# Fitting a nanobody to a methyltransferase DNA-binding domain

The target is a methylated-DNA-[protein]-cysteine S-methyltransferase DNA binding domain-containing protein from the Microgenomates group, possibly just one domain of it. The site is a mostly helical surface where charged residues flank a hydrophobic patch near the end of the chain.

Target sequence: MKLDKVFEIVSKIPKGKVMTYGQIAKILDTNPRLVGFALHRNKDIEKVPCHRVVKSDGHLATGYAHGGIEKQRDKLEQEGILFAGNRIDLQKSLFS

Starting binder, a 112-residue nanobody: EVQLVESGGGLVQAGGSLRLSCVASGIIVRDHTMAWYRQPPGNERDWVATIIRDLPIYADSVKGRFTVSRDNAKNTLYLQMNSLEPEDTATYYCWDYNNDIWGQGTLVTVSS

Backbone model:
């Protein structure tokens, strides 16, 4: 199980940037569902900013454990992420 | 065409050190997310380390012993391996996340 490695990667995402579940999964040679499972179990959102992990199409996942899509969007907007409708422009915001 | 060529593998005694190199062509290593993986004999490929921009991240099994770095002038990714253990025996691969391109690997054998 690579739970700690998911947390370590996510802890490095700076404010104003995001990563995708697929990106993290590919780096760790696992699948995006396991990444989502790991992030759902996150107990320390200050150290591991799981709100900065989004879907590959720029939408937010419905399963964000710390208040759902609306809370996740609020956090990202406070950090300077811009949405076009319900979608983040990954060309501008992706940490890679 | 993107190519990654690993070198620096070999036979080393437990406790020893090796530095692996991954020379890239067709990309600028500084601009890409790059990683090291390893495949022990008869086992699946395991993640070793990733460098995202200037942020290295390590598997627990190598943290404190291995260091990933880049030499931008030589367009080369390095893996410095210290305090080697027999369990580190594997073929080590360089990976370019952005293009999903792998090198051919370099064999590291650590004897006890």

Numbering runs sequentially along each chain rather than following an antibody scheme. Every structure and binding effect here is a prediction model's presumably reasonable guess, not a measurement.

Initially, the binder's CDR2 loop lies against target Glu8, Ile9, Lys12, Phe95 and Ser96, while CDR3 meets target Gln23, Lys26 and Ile27. The nanobody's framework adds contacts through Tyr37 and Trp47. Each candidate is made from, and compared with, the best design so far: the baseline.

## Y97K

What happens when lysine replaces Tyr97 in CDR3?

Prediction: The swap is predicted to be harmful. Tyr97 rests against target Gln23 and Lys26, whereas the lysine version cannot be placed reliably. Losing the ring and bringing a positive charge toward Lys26 are both plausible causes.

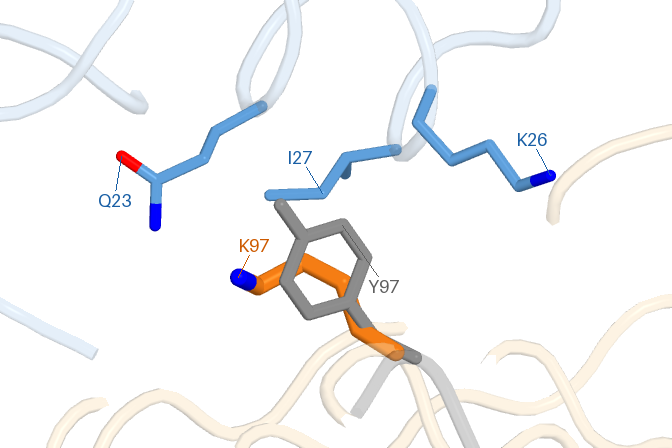
Y97K near target Gln23, Lys26 and Ile27, with the old side chain in gray, the new one in orange and target residues in blue. In every panel, a dashed line is a polar contact in that particular model; the description keeps to bonds found in a majority of the models.

## I57F/Y58T

How does CDR2 respond to gaining one ring and losing another?

Prediction: This candidate is predicted to bind more weakly. Binder Ile57 nestles among target Glu8, Ile9 and Lys12, while binder Tyr58 only grazes Glu8. No dependable binding mode emerges after the swaps. Phenylalanine may be too bulky here, though either change could be responsible.

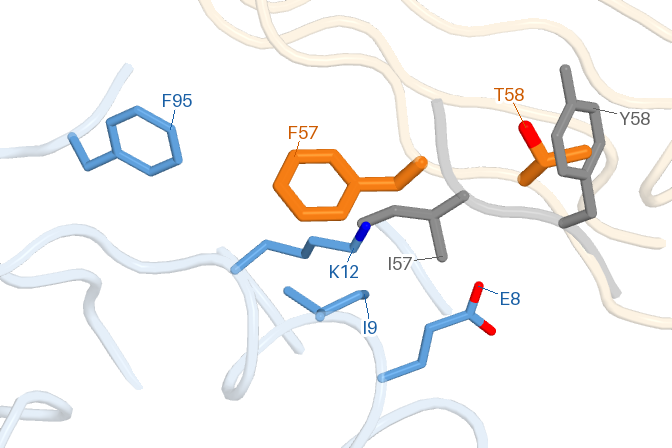
I57F/Y58T with target Glu8, Ile9, Lys12 and Phe95.

## Y97N/D100E

What about a small amide and a longer acid in CDR3?

Prediction: Weaker binding is expected. Binder Tyr97 and Asp100 both touch target Lys26, the aspartate forming a salt bridge. Glutamate keeps that charge, yet the complex becomes uncertain. Asparagine may offer too little packing surface, or the longer acid may fit poorly.

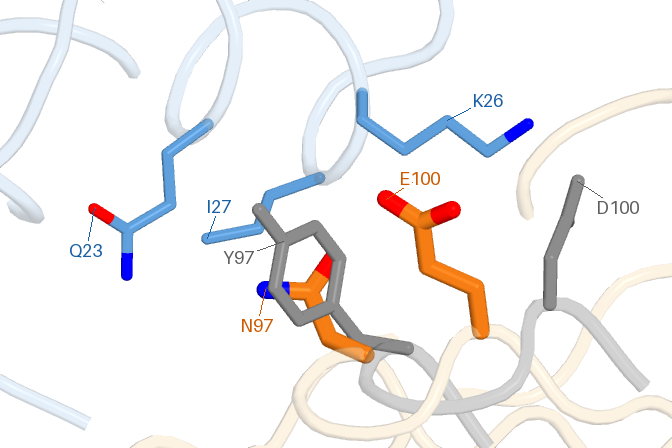
Y97N/D100E beside target Gln23, Lys26 and Ile27.

## D31F/R53H

What do phenylalanine in CDR1 and histidine in CDR2 do?

Prediction: The pair is predicted to be harmless, but is not kept. Binder Arg53 sits near the similarly charged target Lys17; histidine instead touches target Phe95 and hydrogen-bonds to the Ser96 backbone. These attractive-looking contacts bring no net gain. Binder position 31 has no lasting contact in either form.

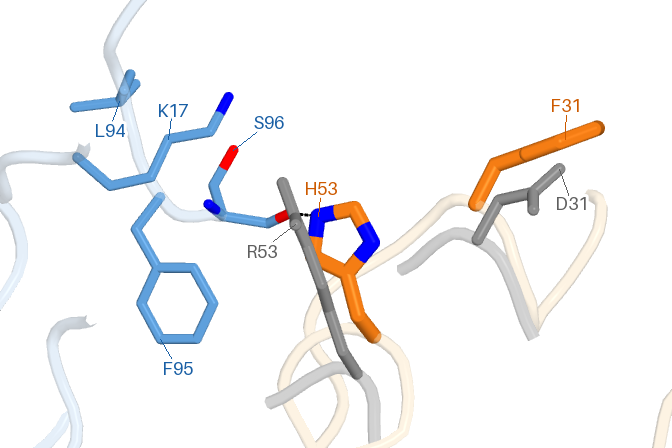
D31F/R53H with target Lys17, Leu94, Phe95 and Ser96.

## T33G/Y58W

What if CDR1 loses a side chain while a CDR2 ring grows?

Prediction: The combination is predicted to be harmful. Binder Thr33 and Tyr58 merely brush target Ser96 and Glu8, respectively, yet the candidate finds no convincing placement. Such light contacts do not explain the loss; altered loop shape is one possibility.

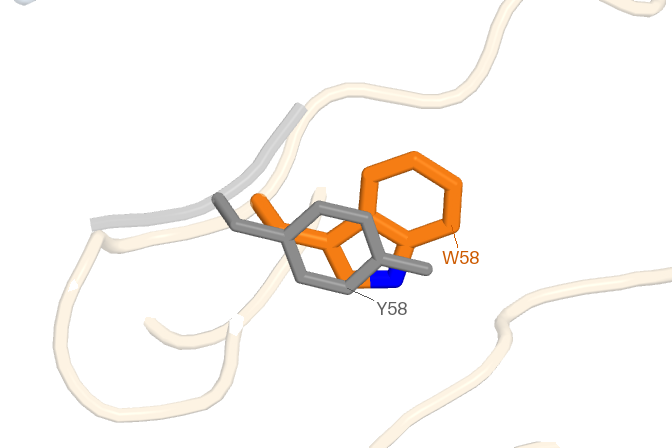
A close-up of Y58W, with no target residue near enough to draw.

## R53L/W95Y

How does leucine in CDR2 fare alongside a smaller ring in CDR3?

Prediction: The nanobody is predicted to bind far more weakly, and its position becomes unclear. Leucine removes a positive charge near target Lys17, which seems benign. Suspicion therefore falls on losing binder Trp95, whose broad ring covers target Lys26 and Ile27, although the pair cannot establish that.

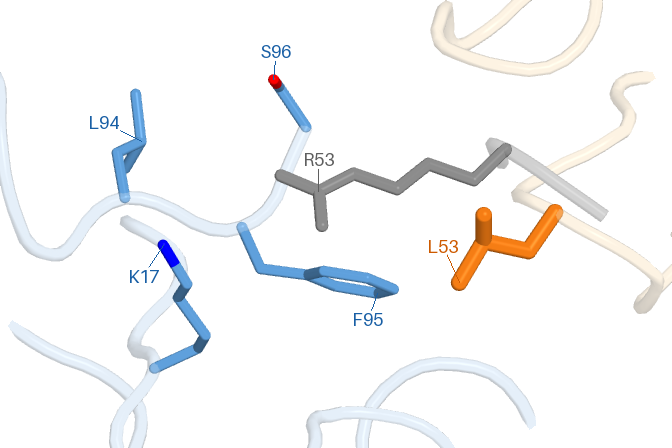
R53L near target Lys17, Leu94, Phe95 and Ser96.

## L55R/Y97L

What follows from arginine in CDR2 and leucine in CDR3?

Prediction: These swaps are predicted to be very harmful. Binder Leu55 lies against target Phe95, and binder Tyr97 against target Gln23 and Lys26. With both replaced, no reliable complex appears, perhaps because two separate patches of packing are disturbed at once.

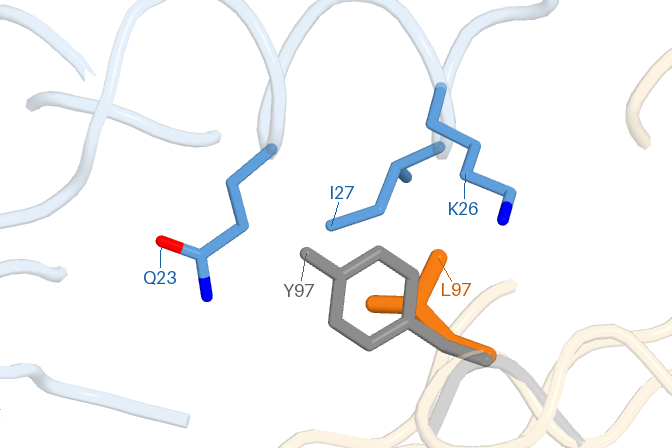
Y97L laid onto the earlier design's pose, with target Gln23, Lys26 and Ile27.

## I52F

With the starting design still the baseline, what does a ring at CDR2 position 52 do?

Prediction: This candidate is predicted to bind more tightly and becomes the baseline. Binder Ile52 touches only target Phe95 and Ser96, while phenylalanine reaches Ile9, Met19, Ile27 and Phe95. Fuller coverage of this hydrophobic cluster probably explains the gain.

The whole nanobody also shifts. Its Tyr37 trades a hydrogen bond to the target's Ile27 backbone for one to Asp29, its Thr50 takes over that backbone, and its Trp47 also meets Asp29. Binder Arg53 leaves target Lys17, and binder Leu55 moves from target Phe95 to Glu8 and Ile9.

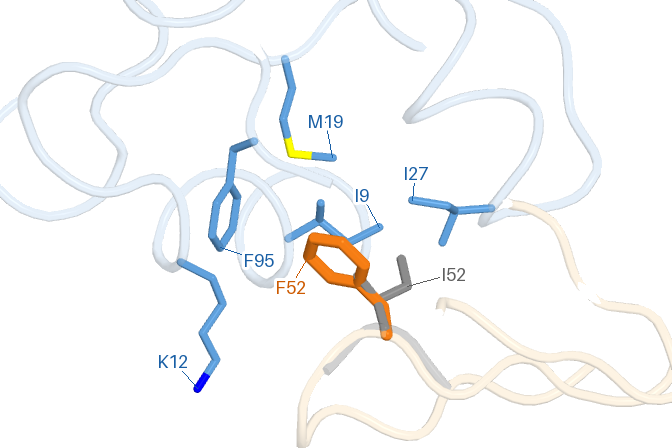
I52F among target Ile9, Lys12, Met19, Ile27 and Phe95, with the old binder laid onto the new pose.

## D31L/D54Y

What happens when CDR1 and CDR2 each give up an aspartate?

Prediction: The changes are predicted to be harmless, and the baseline stays. Binder Asp54 forms a salt bridge with target Lys12, while tyrosine makes no persistent contact; binder position 31 remains disengaged. The bridge seems dispensable, as surface charge pairs often are.

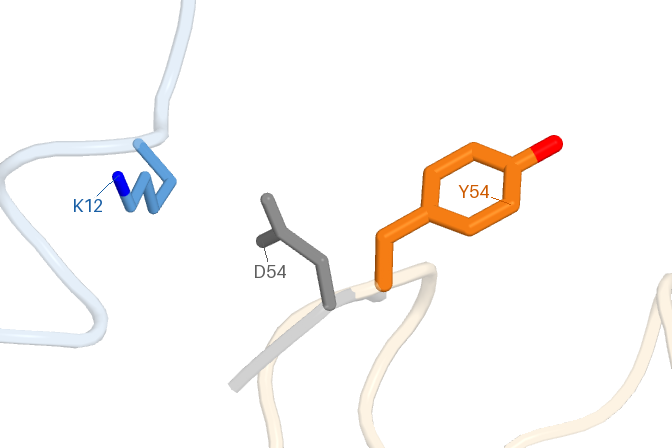
D54Y beside target Lys12.

## R53M/L55V

How do methionine and valine fare in CDR2?

Prediction: Predicted binding is about the same, so neither is carried forward. Binder Arg53 now touches target Phe95 and hydrogen-bonds to the Ser96 backbone; methionine loses the bond but adds packing against Lys12. Valine keeps target Glu8 and exchanges Ile9 for Lys12. Binder Phe52 and Tyr97 also pick up target Lys12 and Ile27, respectively, so gains and losses may cancel.

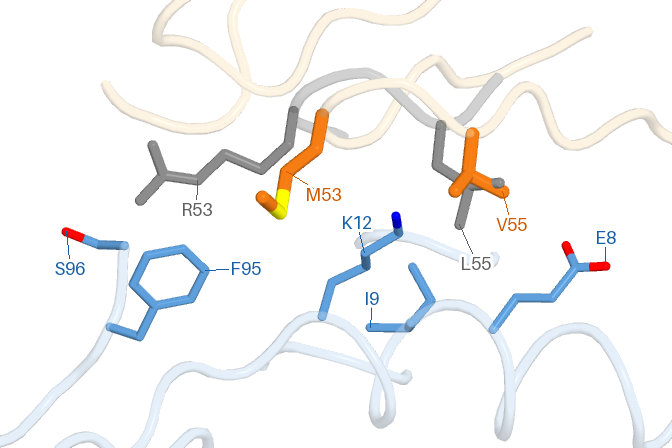
R53M/L55V with target Glu8, Ile9, Lys12, Phe95 and Ser96.

## P56G/I57V

What comes of shrinking two CDR2 neighbors?

Prediction: Together they are predicted to be helpful, and both join the baseline. Binder Ile57 contacts target Lys5, Ile9 and Leu28, while valine here keeps only Leu28. Binder position 56 has no regular partner before or after. The contacts do not explain the gain, though exchanging rigid proline for glycine might let the loop settle more comfortably.

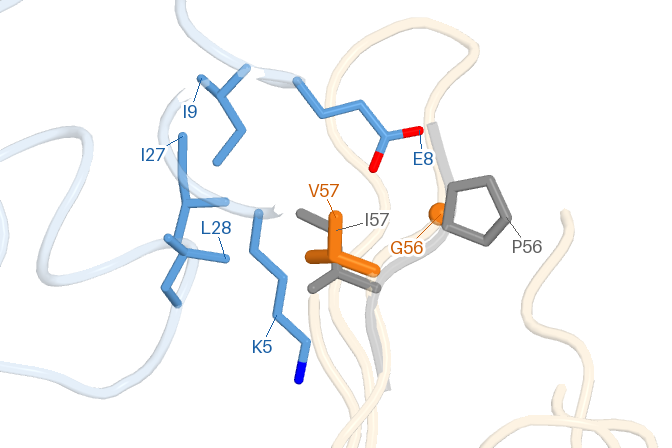
P56G/I57V with target Lys5, Glu8, Ile9, Ile27 and Leu28.

## R53Y/L55F

What do two more aromatic rings do in CDR2?

Prediction: The candidate is predicted to bind more weakly. Tyrosine keeps binder Arg53's contact with target Phe95 but loses its hydrogen bond to Ser96. Phenylalanine retains target Glu8 and Ile9 and adds Lys12. Since R53M/L55V loses the same bond without a net penalty, awkward bulk is a likelier explanation than the bond alone.

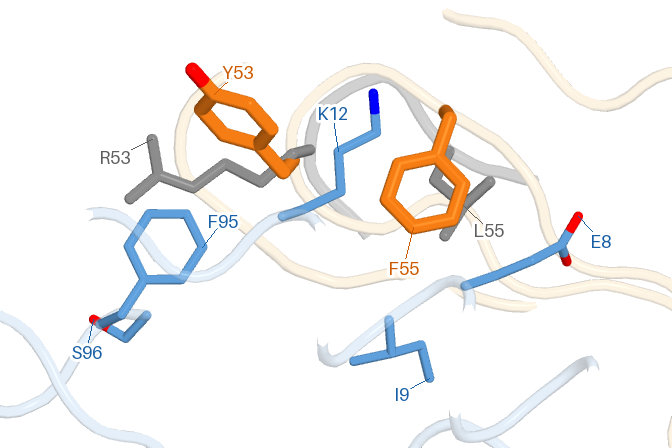
R53Y/L55F near target Glu8, Ile9, Lys12, Phe95 and Ser96.

## F52I/L55Y

What if binder position 52 returns to isoleucine while 55 becomes tyrosine?

Prediction: Much weaker binding is predicted. Binder Phe52 spans the target's hydrophobic cluster, and binder Leu55 leans on target Glu8 and Ile9. Without them, the nanobody has no clear placement. Undoing I52F probably contributes, and a ring at 55 may add to the cost.

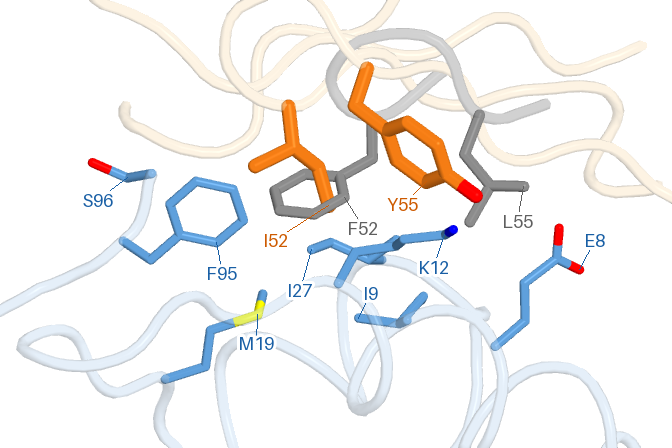
F52I/L55Y with target Glu8, Ile9, Met19, Ile27 and Phe95.

## N98Q

Does lengthening a CDR3 amide by one carbon matter?

Prediction: The swap is predicted to be harmless and leaves the baseline unchanged. Neither asparagine nor glutamine engages the target consistently, which fits the neutral result.

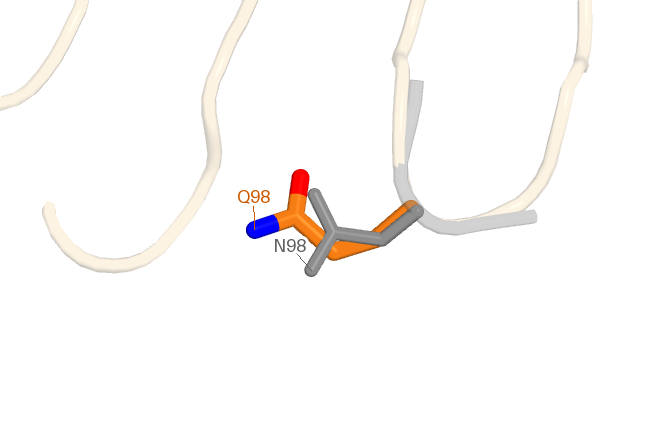
A close-up of N98Q, with no target residue within drawing range.

## T50M/W95A

How does a longer CDR2 side chain combine with a much shorter one in CDR3?

Prediction: This pair is predicted to be very harmful. Binder Thr50 touches target Ile27 and hydrogen-bonds to its backbone, while binder Trp95 rests on target Lys26. The candidate docks differently, with methionine against target Ile9 and alanine out of steady contact. Losing the hydroxyl, the large ring or both may remove what orients the nanobody.

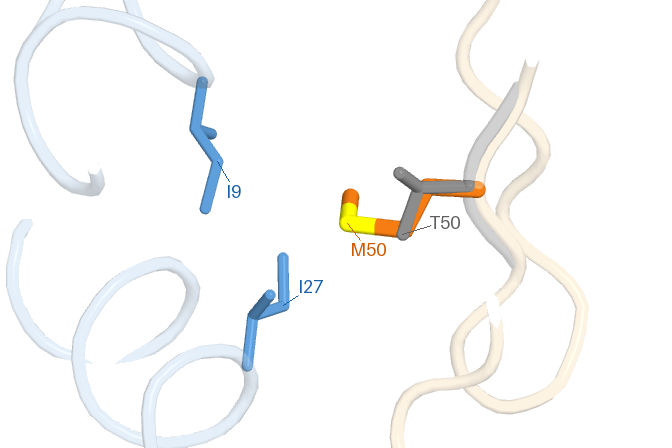
T50M near target Ile9 and Ile27, with the old binder laid onto the new pose.

## F52M/N98Q

What does methionine at CDR2 position 52 do alongside glutamine in CDR3?

Prediction: The nanobody is predicted to bind more tightly, and both swaps enter the baseline. Methionine keeps target Ile9, Met19 and Phe95 but gives up Ile27 and Ser96. Binder Thr33 now meets Ile27, binder Trp47 gains target Lys2 and Lys5, and binder Gln98 just skims Ser96.

Because N98Q alone is neutral, F52M is the likely driver. Its flexible side chain may fit the cluster while letting other residues draw closer.

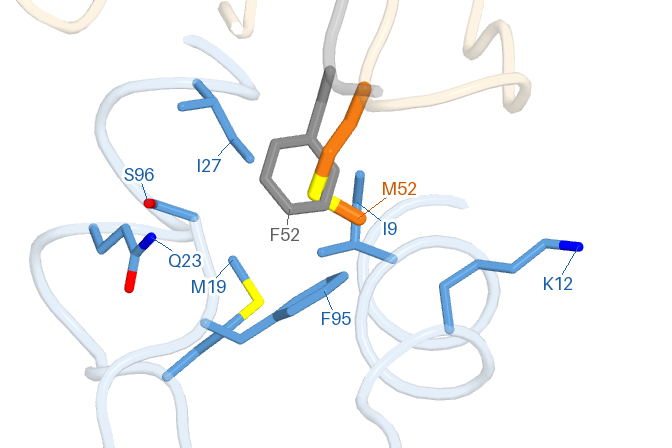
F52M among target Ile9, Lys12, Met19, Gln23, Ile27, Phe95 and Ser96.

## T33S/D100G

What happens when CDR1 loses a methyl group and CDR3 an acid?

Prediction: The candidate is predicted to bind far more weakly, with no trustworthy arrangement on the target. In the baseline, binder Thr33 touches target Ile27 and binder Asp100 pairs with target Lys26. Serine offers less packing surface and glycine cannot form the salt bridge; either loss could matter.

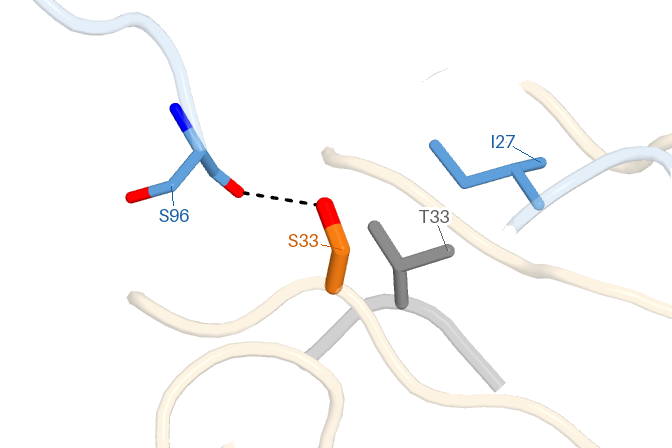
T33S beside target Ile27 and Ser96.

## The best design: I52M/P56G/I57V/N98Q

The F52M/N98Q candidate, which also carries P56G/I57V, is the best overall and is predicted to bind far more tightly than the start.

Final sequence: EVQLVESGGGLVQAGGSLRLSCVASGIIVRDHTMAWYRQPPGNERDWVATIMRDLGVYADSVKGRFTVSRDNAKNTLYLQMNSLEPEDTATYYCWDYQNDIWGQGTLVTVSS

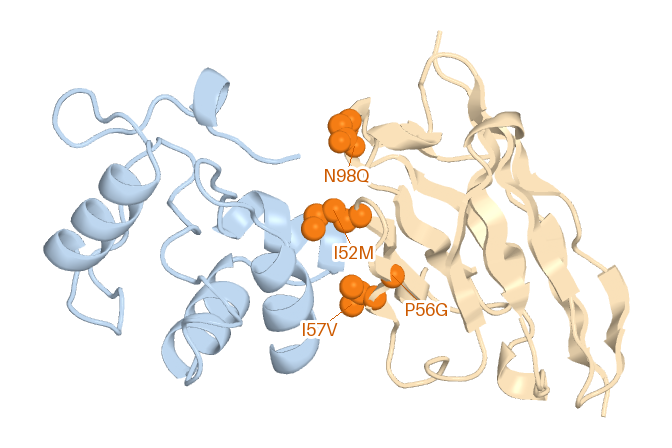
The final complex, with the target in pale blue, the binder in pale orange and side chains that differ from the start as orange spheres.

## What this target wants from a binder

The predictions favor a hydrophobic side chain at binder position 52 that reaches target Ile9, Met19 and Phe95. Phenylalanine outperforms isoleucine, and methionine appears better still. Nearby, they favor modest aliphatic residues, with glycine between them: in the confidently modelled final complex, binder Leu55 covers target Glu8, Ile9 and Lys12, while binder Val57 reaches target Lys5, Ile9 and Leu28.

Around target Lys26, the favored arrangement is two rings and an acid: binder Trp95, Tyr97 and Asp100. Target Ile27 takes packing from binder Thr33 and Thr50, the latter also bonding to its backbone. The framework contributes too, with binder Tyr37 hydrogen-bonding to target Asp29, Trp47 providing broad packing, and Asp60 pairing with target Lys5.

The predictions argue against stripping those CDR3 side chains, replacing the two threonines, or putting rings at binder positions 55 and 57, although most of that evidence comes from paired swaps. Binder positions 31 and 54 look more forgiving.